Designing a nanobody against a Zoopagales cyclin N-terminal domain-containing protein

The target is a cyclin N-terminal domain-containing protein from Zoopagales: MTLSKIRSLKSRLLNFGIAQDLELSTIALSYVYFEKLVLARMINKANRRLVAGVCLLLAVKVNERKERRVPQVTAKQLREREFSIYATLGFNLYISPREFMPHLERIFAQLGRSFAKQCYMSLSDRPIYAHLGYRPP

The starting nanobody, numbered sequentially rather than by an antibody scheme: EVQLVESGGGVVQPGGSLRLSCVASRISVSTSLMAWYRQTPGNQRDWLATILPSGTTYYADSVKGRFTVSRDNAKNTVYLQMNSLRPEDTALYYCRDKLEGYWGQGTLVTVSS

In silico complex, binder last:
Amino acid sequence: MTLSKIRSLKSRLLNFGIAQDLELSTIALSYVYFEKLVLARMINKANRRLVAGVCLLLAVKVNERKERRVPQVTAKQLREREFSIYATLGFNLYISPREFMPHLERIFAQLGRSFAKQCYMSLSDRPIYAHLGYRPP
Amino acid sequence: EVQLVESGGGVVQPGGSLRLSCVASRISVSTSLMAWYRQTPGNQRDWLATILPSGTTYYADSVKGRFTVSRDNAKNTVYLQMNSLRPEDTALYYCRDKLEGYWGQGTLVTVSS
């Protein structure tokens, strides 16, 4: 899996997530899950788009509010692979802020904005990070 | 510090048109993800449209072909042009800066005969 292919898939996830009105932090989580699967040698030319979609599905489930449904992310193909990918991630979808925040910063830079303190505050509004009770530095 | 101020709401008959404005301060609309939402009492806010720094636009299915998001970078303003309005479009309309998470105060649109 080349760096240019990884960047291309990340851009597709970003555009799709924006078109579905997902929080940028949800997209950042999907990037972390995807990179862990690359390191675990789970990604090849045949499956990379499907795996990226499953990573986004898992990120939506942990980081978006319950009432949000995204039909394209719930396709049968994604659901069939969801459990095996969840298992490869060690049944743990939590990503520490230290590991997560560089991805969010890169998304902001890609969109033409410098990182802002406000994204820490919106992070604590996310279900997966609600326990942090963010206080600005 | 960041402020988003919506305007242009009002009462209009079915089939009519309105243009909403969202004037931003302390952020640049040209470099942010600006979006429009609407809300009726007792319901969550519904996403309507997003405009990217590139000018690329995205729309919810419920408003495609009737609503158009645009912006004027010189005035630091985002617009929502609403055509062929229906009674179900009656709501409080909000703009949002999705990068910083700020919301405007909302502007009320009422579509009734």
């Amino acid at each position: 899996m080349t760096l240019s292919k990884i960047r291309s898939l990340k851009s597709r996830l970003l555009n799709f997530g924006i078109a579905q009105d997902l929080e940028l932090s949800t997209i950042a989580l999907s990037y972390v899950y995807f990179e862990k699967l690359v390191l675990a040698r789970m990604i090849n030319k045949a499956n990379r788009r499907l795996v990226a979609g499953v990573c986004l599905l898992l990120a939506v489930k942990v980081n978006e509010r319950k009432e949000r449904r995204v039909p394209q992310v719930t396709a049968k193909q994604l659901r069939e692979r969801e459990f095996s990918i969840y298992a490869t991630l060690g049944f743990n979808l939590y990503i520490s802020p230290r590991e997560f925040m560089p991805h969010l910063e890169r998304i902001f830079a890609q969109l033409g904005r410098s990182f802002a303190k406000q994204c820490y505050m919106s992070l604590s509004d996310r279900p997966i990070y609600a326990h942090l009770g963010y206080r600005p530095p | 510090e960041v402020q988003l101020v919506e305007s242009g709401g009002g009462v209009v008959q079915p089939g009519g048109s309105l243009r909403l404005s969202c004037v931003a301060s302390r952020i640049s609309v040209s470099t942010s993800l600006m979006a429009w939402y609407r809300q009726t009492p007792g319901n969550q806010r519904d996403w309507l449209a997003t405009i990217l720094p590139s000018g690329t636009t995205y729309y919810a299915d419920s408003v495609k072909g009737r609503f158009t998001v645009s912006r004027d970078n010189a005035k630091n303003t985002v617009y929502l042009q609403m055509n062929s309005l229906r009674p179900e479009d009656t709501a409080l309309y909000y703009c949002r800066d999705k990068l910083e998470g700020y919301w405007g105060q909302g502007t009320l649109v009422t579509v009734s005969s």

All structures and binding effects described here are computed predictions, not measurements.

1. Problem: True or false: putting phenylalanine in place of the binder's Leu52 and serine in place of Arg96 changes predicted binding very little. Solution: False; it deteriorates. In the starting design, Leu52 rests against target Ile18 and Arg96 forms a salt bridge with target Glu23. The mutant cannot be placed reliably on the target. Losing the charge pair is a plausible cause, though the substitutions are not tested separately. The starting design remains the parent sequence.

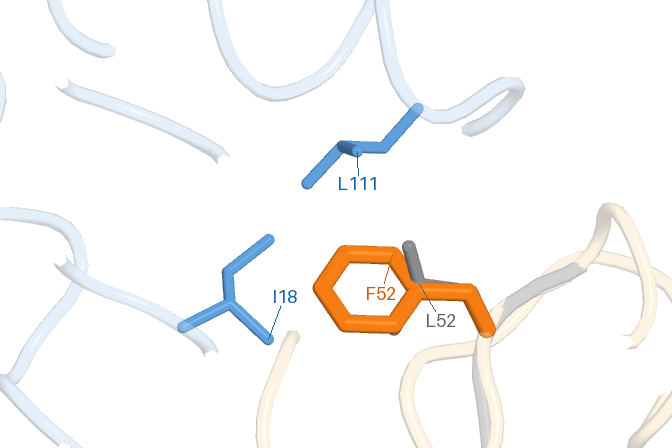
Phenylalanine in place of Leu52, laid onto the earlier pose near target Ile18 and Leu111, with the old side chain gray, the new one orange and target residues blue. The close-ups each come from a single predicted structure, whose polar contacts are dashed; the text counts only contacts that most of the models share.

2. Problem: Classify the effect on predicted affinity of histidine in place of the binder's Thr31 and isoleucine in place of Glu100: enhancing, neutral or detrimental? Solution: Enhancing. In CDR1, Thr31 only grazes target Arg113, whereas His31 makes a backbone hydrogen bond to it. In CDR3, Ile100 gives up glutamate's salt bridge to that arginine but still lies against target Gln118. Binder Pro53 and Leu99 also gain contact with target Leu111 and Leu24, respectively. Together these gains may outweigh the lost bridge, and both substitutions enter the parent sequence.

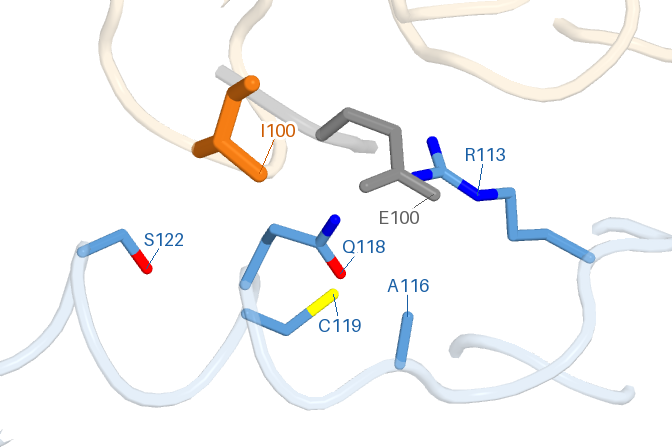
Isoleucine in place of Glu100, with target Arg113, Gln118 and Ser122.

3. Problem: In your view, is isoleucine in place of the binder's Pro53 a gain or a loss for predicted binding? Solution: Seemingly a loss. This CDR2 residue keeps its contact with target Leu111 and adds target Arg113. However, binder Ser32 loses its hydrogen bond to that arginine, and binder Leu99 parts from target Leu24. Replacing the rigid proline may unsettle the neighboring loops, and the parent sequence stands.

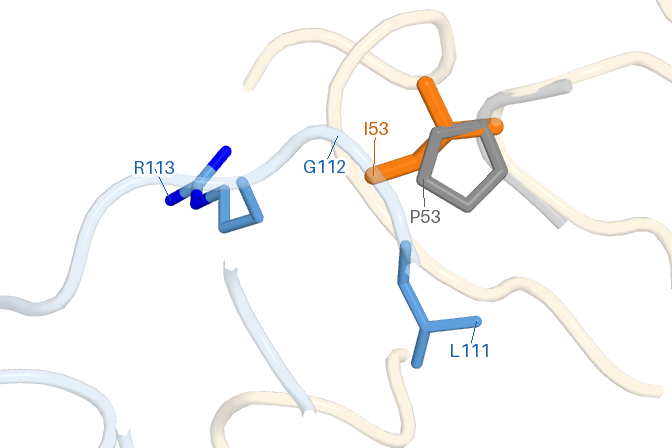
Isoleucine in place of Pro53, beside target Leu111, Gly112 and Arg113.

4. Problem: True or false: methionine in place of the binder's Leu33, with leucine in place of Tyr58, leaves modelled binding much the same. Solution: False; it weakens. Residue 33 trades target Leu24 and Leu111 for Ile18, and binder Leu99 also loses target Leu24. Leu58 meets target Ile18 and Ala19, as tyrosine does. Poorer coverage of the target's leucines may explain the decline, and neither substitution is kept.

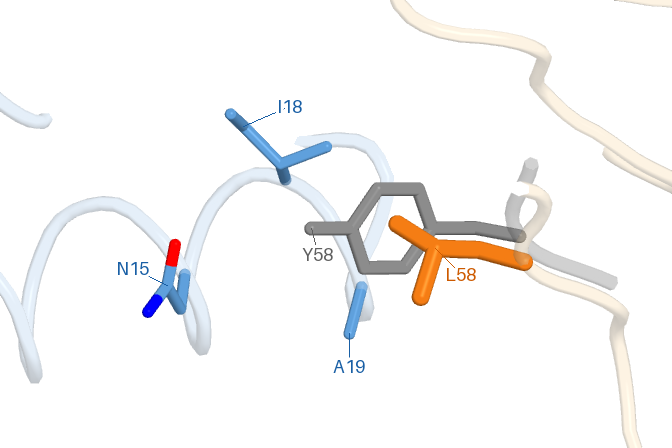
Leucine in place of Tyr58, with target Asn15, Ile18 and Ala19.

5. Problem: Is asparagine in place of the binder's Arg96 enhancing, neutral or detrimental for computed affinity? Solution: Strongly detrimental. Arg96 pairs with target Glu23, despite lying near the like charge of target Arg126. With the shorter, neutral asparagine, no dependable bound arrangement emerges. This suggests that the salt bridge is worth much more than any relief from repulsion, and Arg96 stays.

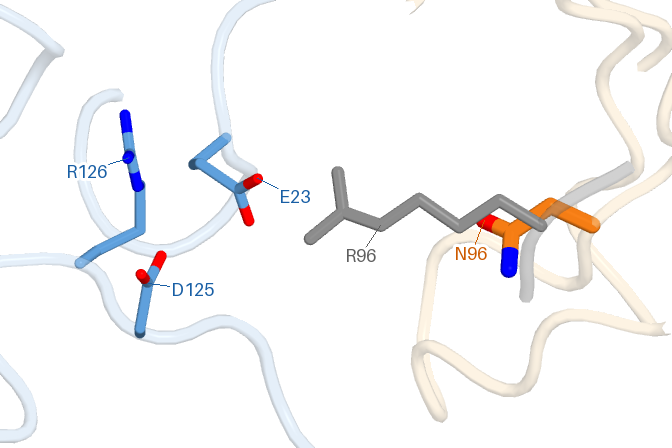
Asparagine in place of Arg96, with target Glu23, Asp125 and Arg126.

6. Problem: Would you call arginine in place of the binder's Tyr58 a gain or a loss for predicted binding? Solution: Apparently a loss. Tyrosine in CDR2 covers target Ile18 and Ala19, while arginine retains only Ala19. Reduced nonpolar contact may be the cost, even though binder Arg96 no longer sits close to target Arg126. The parent sequence is unchanged.

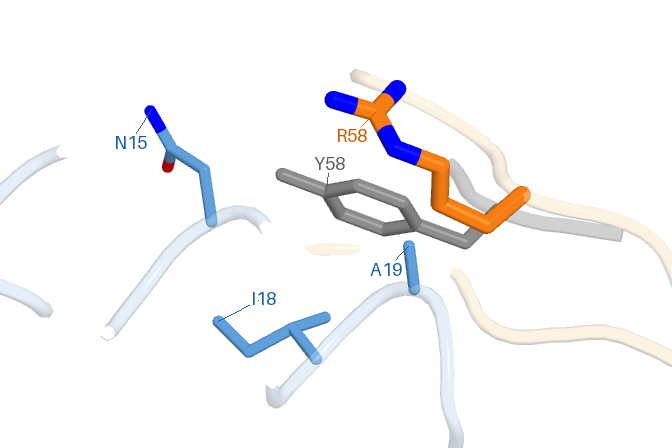
Arginine in place of Tyr58, near target Asn15, Ile18 and Ala19.

7. Problem: True or false: compared with the parent sequence, phenylalanine in place of the binder's Leu99 hardly alters expected binding. Solution: False; it improves. Phenylalanine keeps leucine's contacts with target Leu24, Phe108 and Arg113 and also reaches Leu111, so the larger ring probably fills this mostly hydrophobic patch better. Binder Lys98 gains a hydrogen bond to the backbone of target Leu22, while binder Ser32 loses its bond to target Arg113. Phe99 is carried forward.

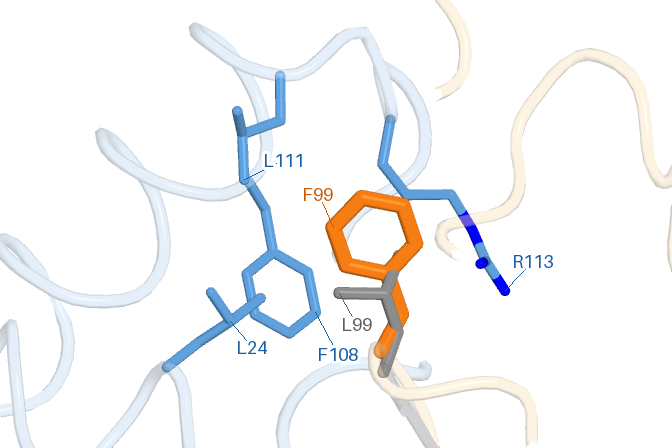
Phenylalanine in place of Leu99, among target Leu24, Phe108, Leu111 and Arg113.

8. Problem: Classify methionine in place of the binder's Phe99 by its effect on modelled affinity: enhancing, neutral or detrimental? Solution: Neutral. Methionine touches the same target residues, including Leu111. Binder Ser32 regains its bond to target Arg113, and binder Leu33 picks up target Ile18. Hydrophobic reach therefore seems to matter more here than an aromatic ring. The parent sequence keeps Phe99.

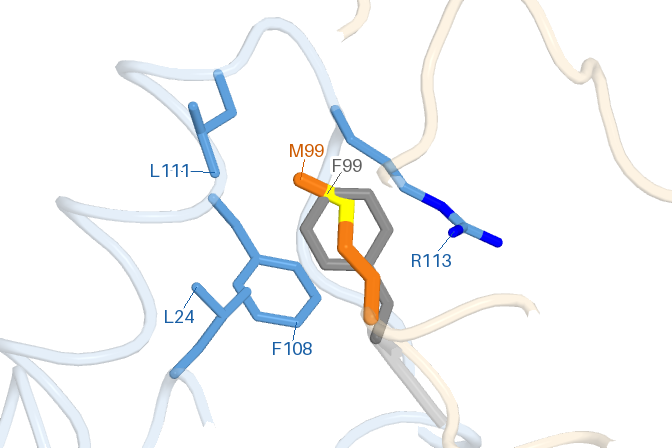
Methionine in place of Phe99, among target Leu24, Phe108, Leu111 and Arg113.

9. Problem: Would you judge leucine in place of the binder's Tyr58, on its own, a gain or a loss for predicted binding? Solution: Seemingly neither; a wash. Leucine holds target Ile18 but lets go of Ala19, while binder Lys98 adds a hydrogen bond to the backbone of target Asp21. These small changes may offset one another, and Tyr58 remains in the parent sequence.

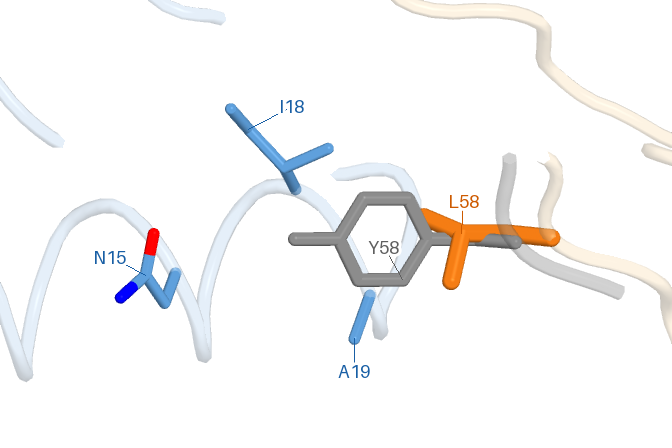
Leucine in place of Tyr58, beside target Asn15, Ile18 and Ala19.

10. Problem: True or false: computed binding changes little with proline in place of the binder's Thr50, arginine in place of Leu52 and isoleucine in place of Phe99. Solution: False; it deteriorates sharply. In the parent sequence, Thr50 brushes target Asp21, Leu52 meets target Ile18, and Phe99 occupies the hydrophobic patch. The mutant's position on the target is uncertain. Proline could distort the backbone, arginine brings charge to a nonpolar contact, and isoleucine has less reach, but the blame cannot be divided. All are discarded.

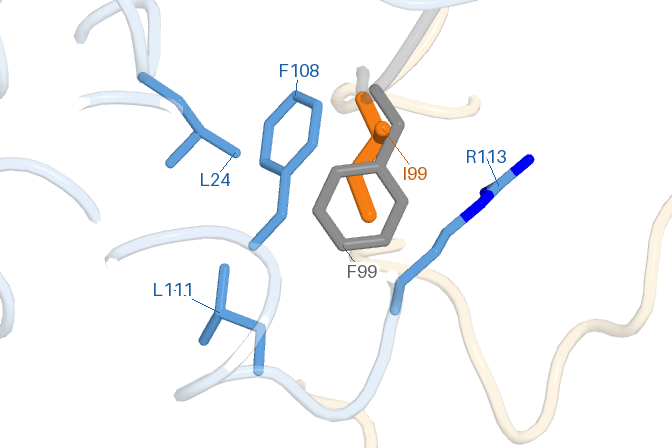
Isoleucine in place of Phe99, with target Leu24, Phe108, Leu111 and Arg113.

11. Problem: Is isoleucine in place of the binder's Phe99, with leucine in place of Ile100, enhancing, neutral or detrimental for predicted affinity? Solution: Detrimental. Ile99 retains target Phe108 and Arg113 and gains a backbone hydrogen bond to target Ser122, but loses Leu24 and Leu111. Leu100 preserves the contact with target Gln118. The shorter side chain at 99 is the likelier cause, although it is not isolated and binder Leu33 takes up target Leu111. The parent sequence stands.

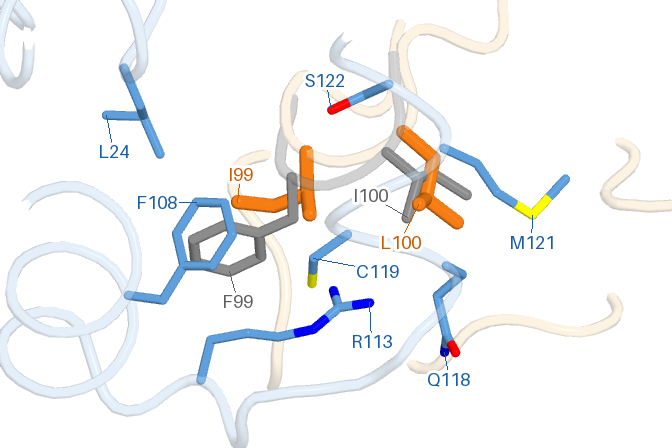
Isoleucine in place of Phe99 and leucine in place of Ile100, with target Leu24, Phe108, Arg113, Gln118 and Ser122.

12. Problem: In your view, is asparagine in place of the binder's Gly101 a gain or a loss for modelled binding? Solution: Seemingly a gain. Glycine only skims target Ser122, whereas asparagine hydrogen-bonds to target Ser124. A small polar side chain appears to suit this polar stretch. Elsewhere, binder Trp47 gains contact with target Ala19, and binder Asp97 loses a salt bridge to target Arg113. Asn101 joins the parent sequence.

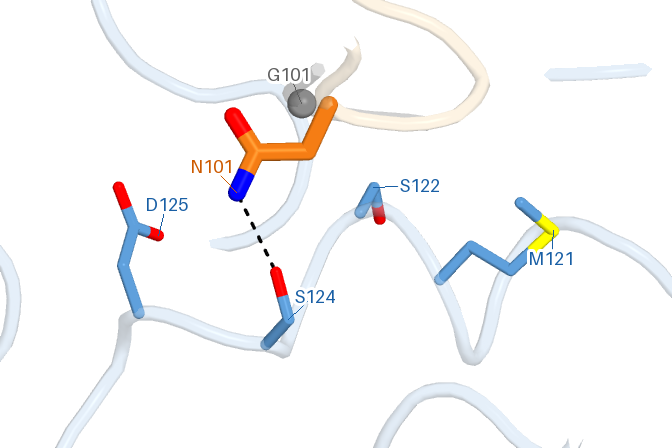
Asparagine in place of Gly101, near target Ser122, Ser124 and Asp125.

13. Problem: True or false: predicted binding scarcely moves with methionine in place of the binder's Leu33, aspartate in place of Ser54 and arginine in place of Tyr58. Solution: False; it improves. Met33 keeps target Leu24 and adds Ile18, which residue 58 relinquishes while retaining target Ala19. Residue 54 makes no lasting contact before or after, and binder Asn101 gains a hydrogen bond to target Asp125. Met33 may compensate for what Arg58 loses in mutant 6, this time without abandoning target Leu24 as in mutant 4. The parent sequence has also changed since then, so no single substitution earns the credit. All three are carried forward.

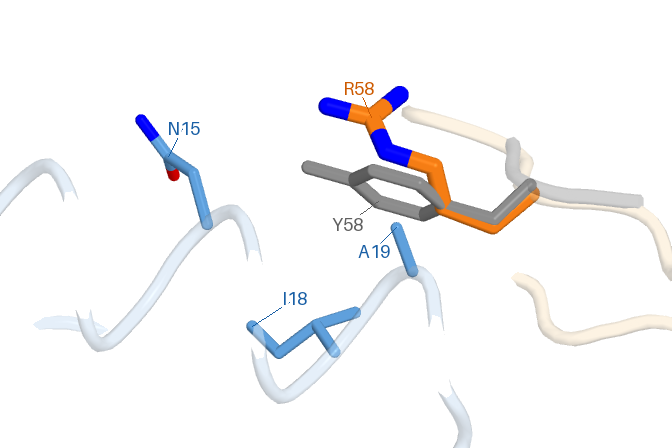
Arginine in place of Tyr58, with target Asn15, Ile18 and Ala19.

14. Problem: Classify the effect on computed affinity of serine in place of the binder's Pro53 and arginine in place of both Ile100 and Asn101: enhancing, neutral or detrimental? Solution: Severely detrimental. In the parent sequence, Pro53 lightly touches target Leu111, Ile100 leans on target Gln118, and Asn101 bonds to target Ser124 and Asp125. The mutant yields no trustworthy complex. The new arginines might crowd the site or be repelled by target Arg113 and Arg126, and serine might loosen CDR2. None is kept.

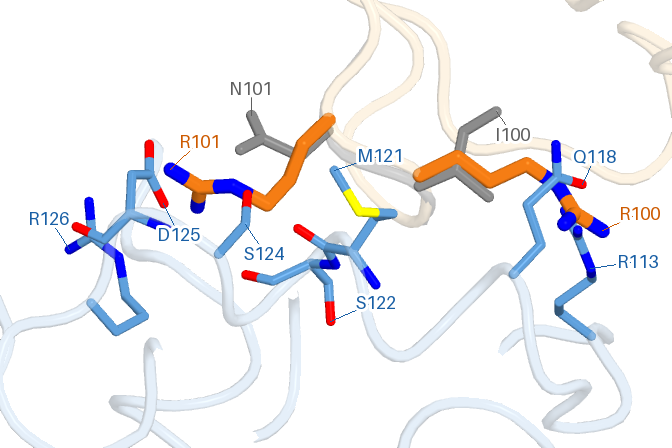
Arginine in place of Ile100 and Asn101, laid onto the earlier pose near target Arg113, Gln118, Ser124, Asp125 and Arg126.

15. Problem: Would you call tryptophan in place of the binder's Met33 a gain or a loss for predicted binding? Solution: Seemingly a large loss. Flexible methionine fits against target Ile18 and Leu24, while the tryptophan mutant finds no convincing placement. Its rigid double ring is probably too bulky for this space, and Met33 stays.

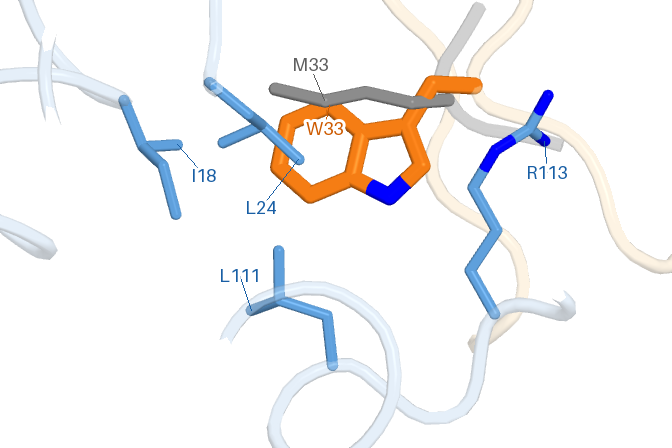
Tryptophan in place of Met33, with target Ile18, Leu24, Leu111 and Arg113.

The best design overall is mutant 13, which carries His31, Met33, Asp54, Arg58, Phe99, Ile100 and Asn101. It is predicted to bind far better than the starting nanobody, and its interface is modelled with confidence.

Its sequence: EVQLVESGGGVVQPGGSLRLSCVASRISVSHSMMAWYRQTPGNQRDWLATILPDGTTRYADSVKGRFTVSRDNAKNTVYLQMNSLRPEDTALYYCRDKFINYWGQGTLVTVSS

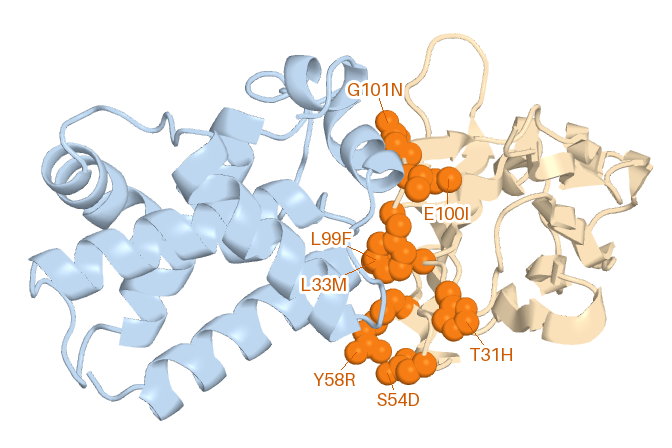
The whole final complex, with the target pale blue, the binder pale orange and side chains that differ from the start as orange spheres.

The predictions favor a hydrophobic center supported by paired charges. Binder position 99 needs a far-reaching nonpolar side chain, phenylalanine or methionine, to span target Leu24, Phe108, Leu111 and Arg113. Binder Met33 and Leu52 cover target Ile18, with Met33 also meeting Leu24. Binder Arg96 and Lys98 supply positive partners for target Glu23 and Asp21, respectively, while the binder's framework residues Tyr37 and Trp47, never varied here, also engage Asp21.

Around that center, the predictions favor isoleucine at binder position 100 against target Gln118, introduced together with His31, and a small hydrogen-bonding residue at 101 for target Ser124 and Asp125. Binder position 58 accepts tyrosine or leucine, while arginine fares well only alongside other changes, possibly because Met33 then covers target Ile18. The predictions argue against removing the binder's Arg96, putting tryptophan at 33 or replacing Pro53. Less certainly, since the evidence comes from combined substitutions, they also discourage replacing Leu52, using isoleucine at 99 or placing arginines at 100 and 101.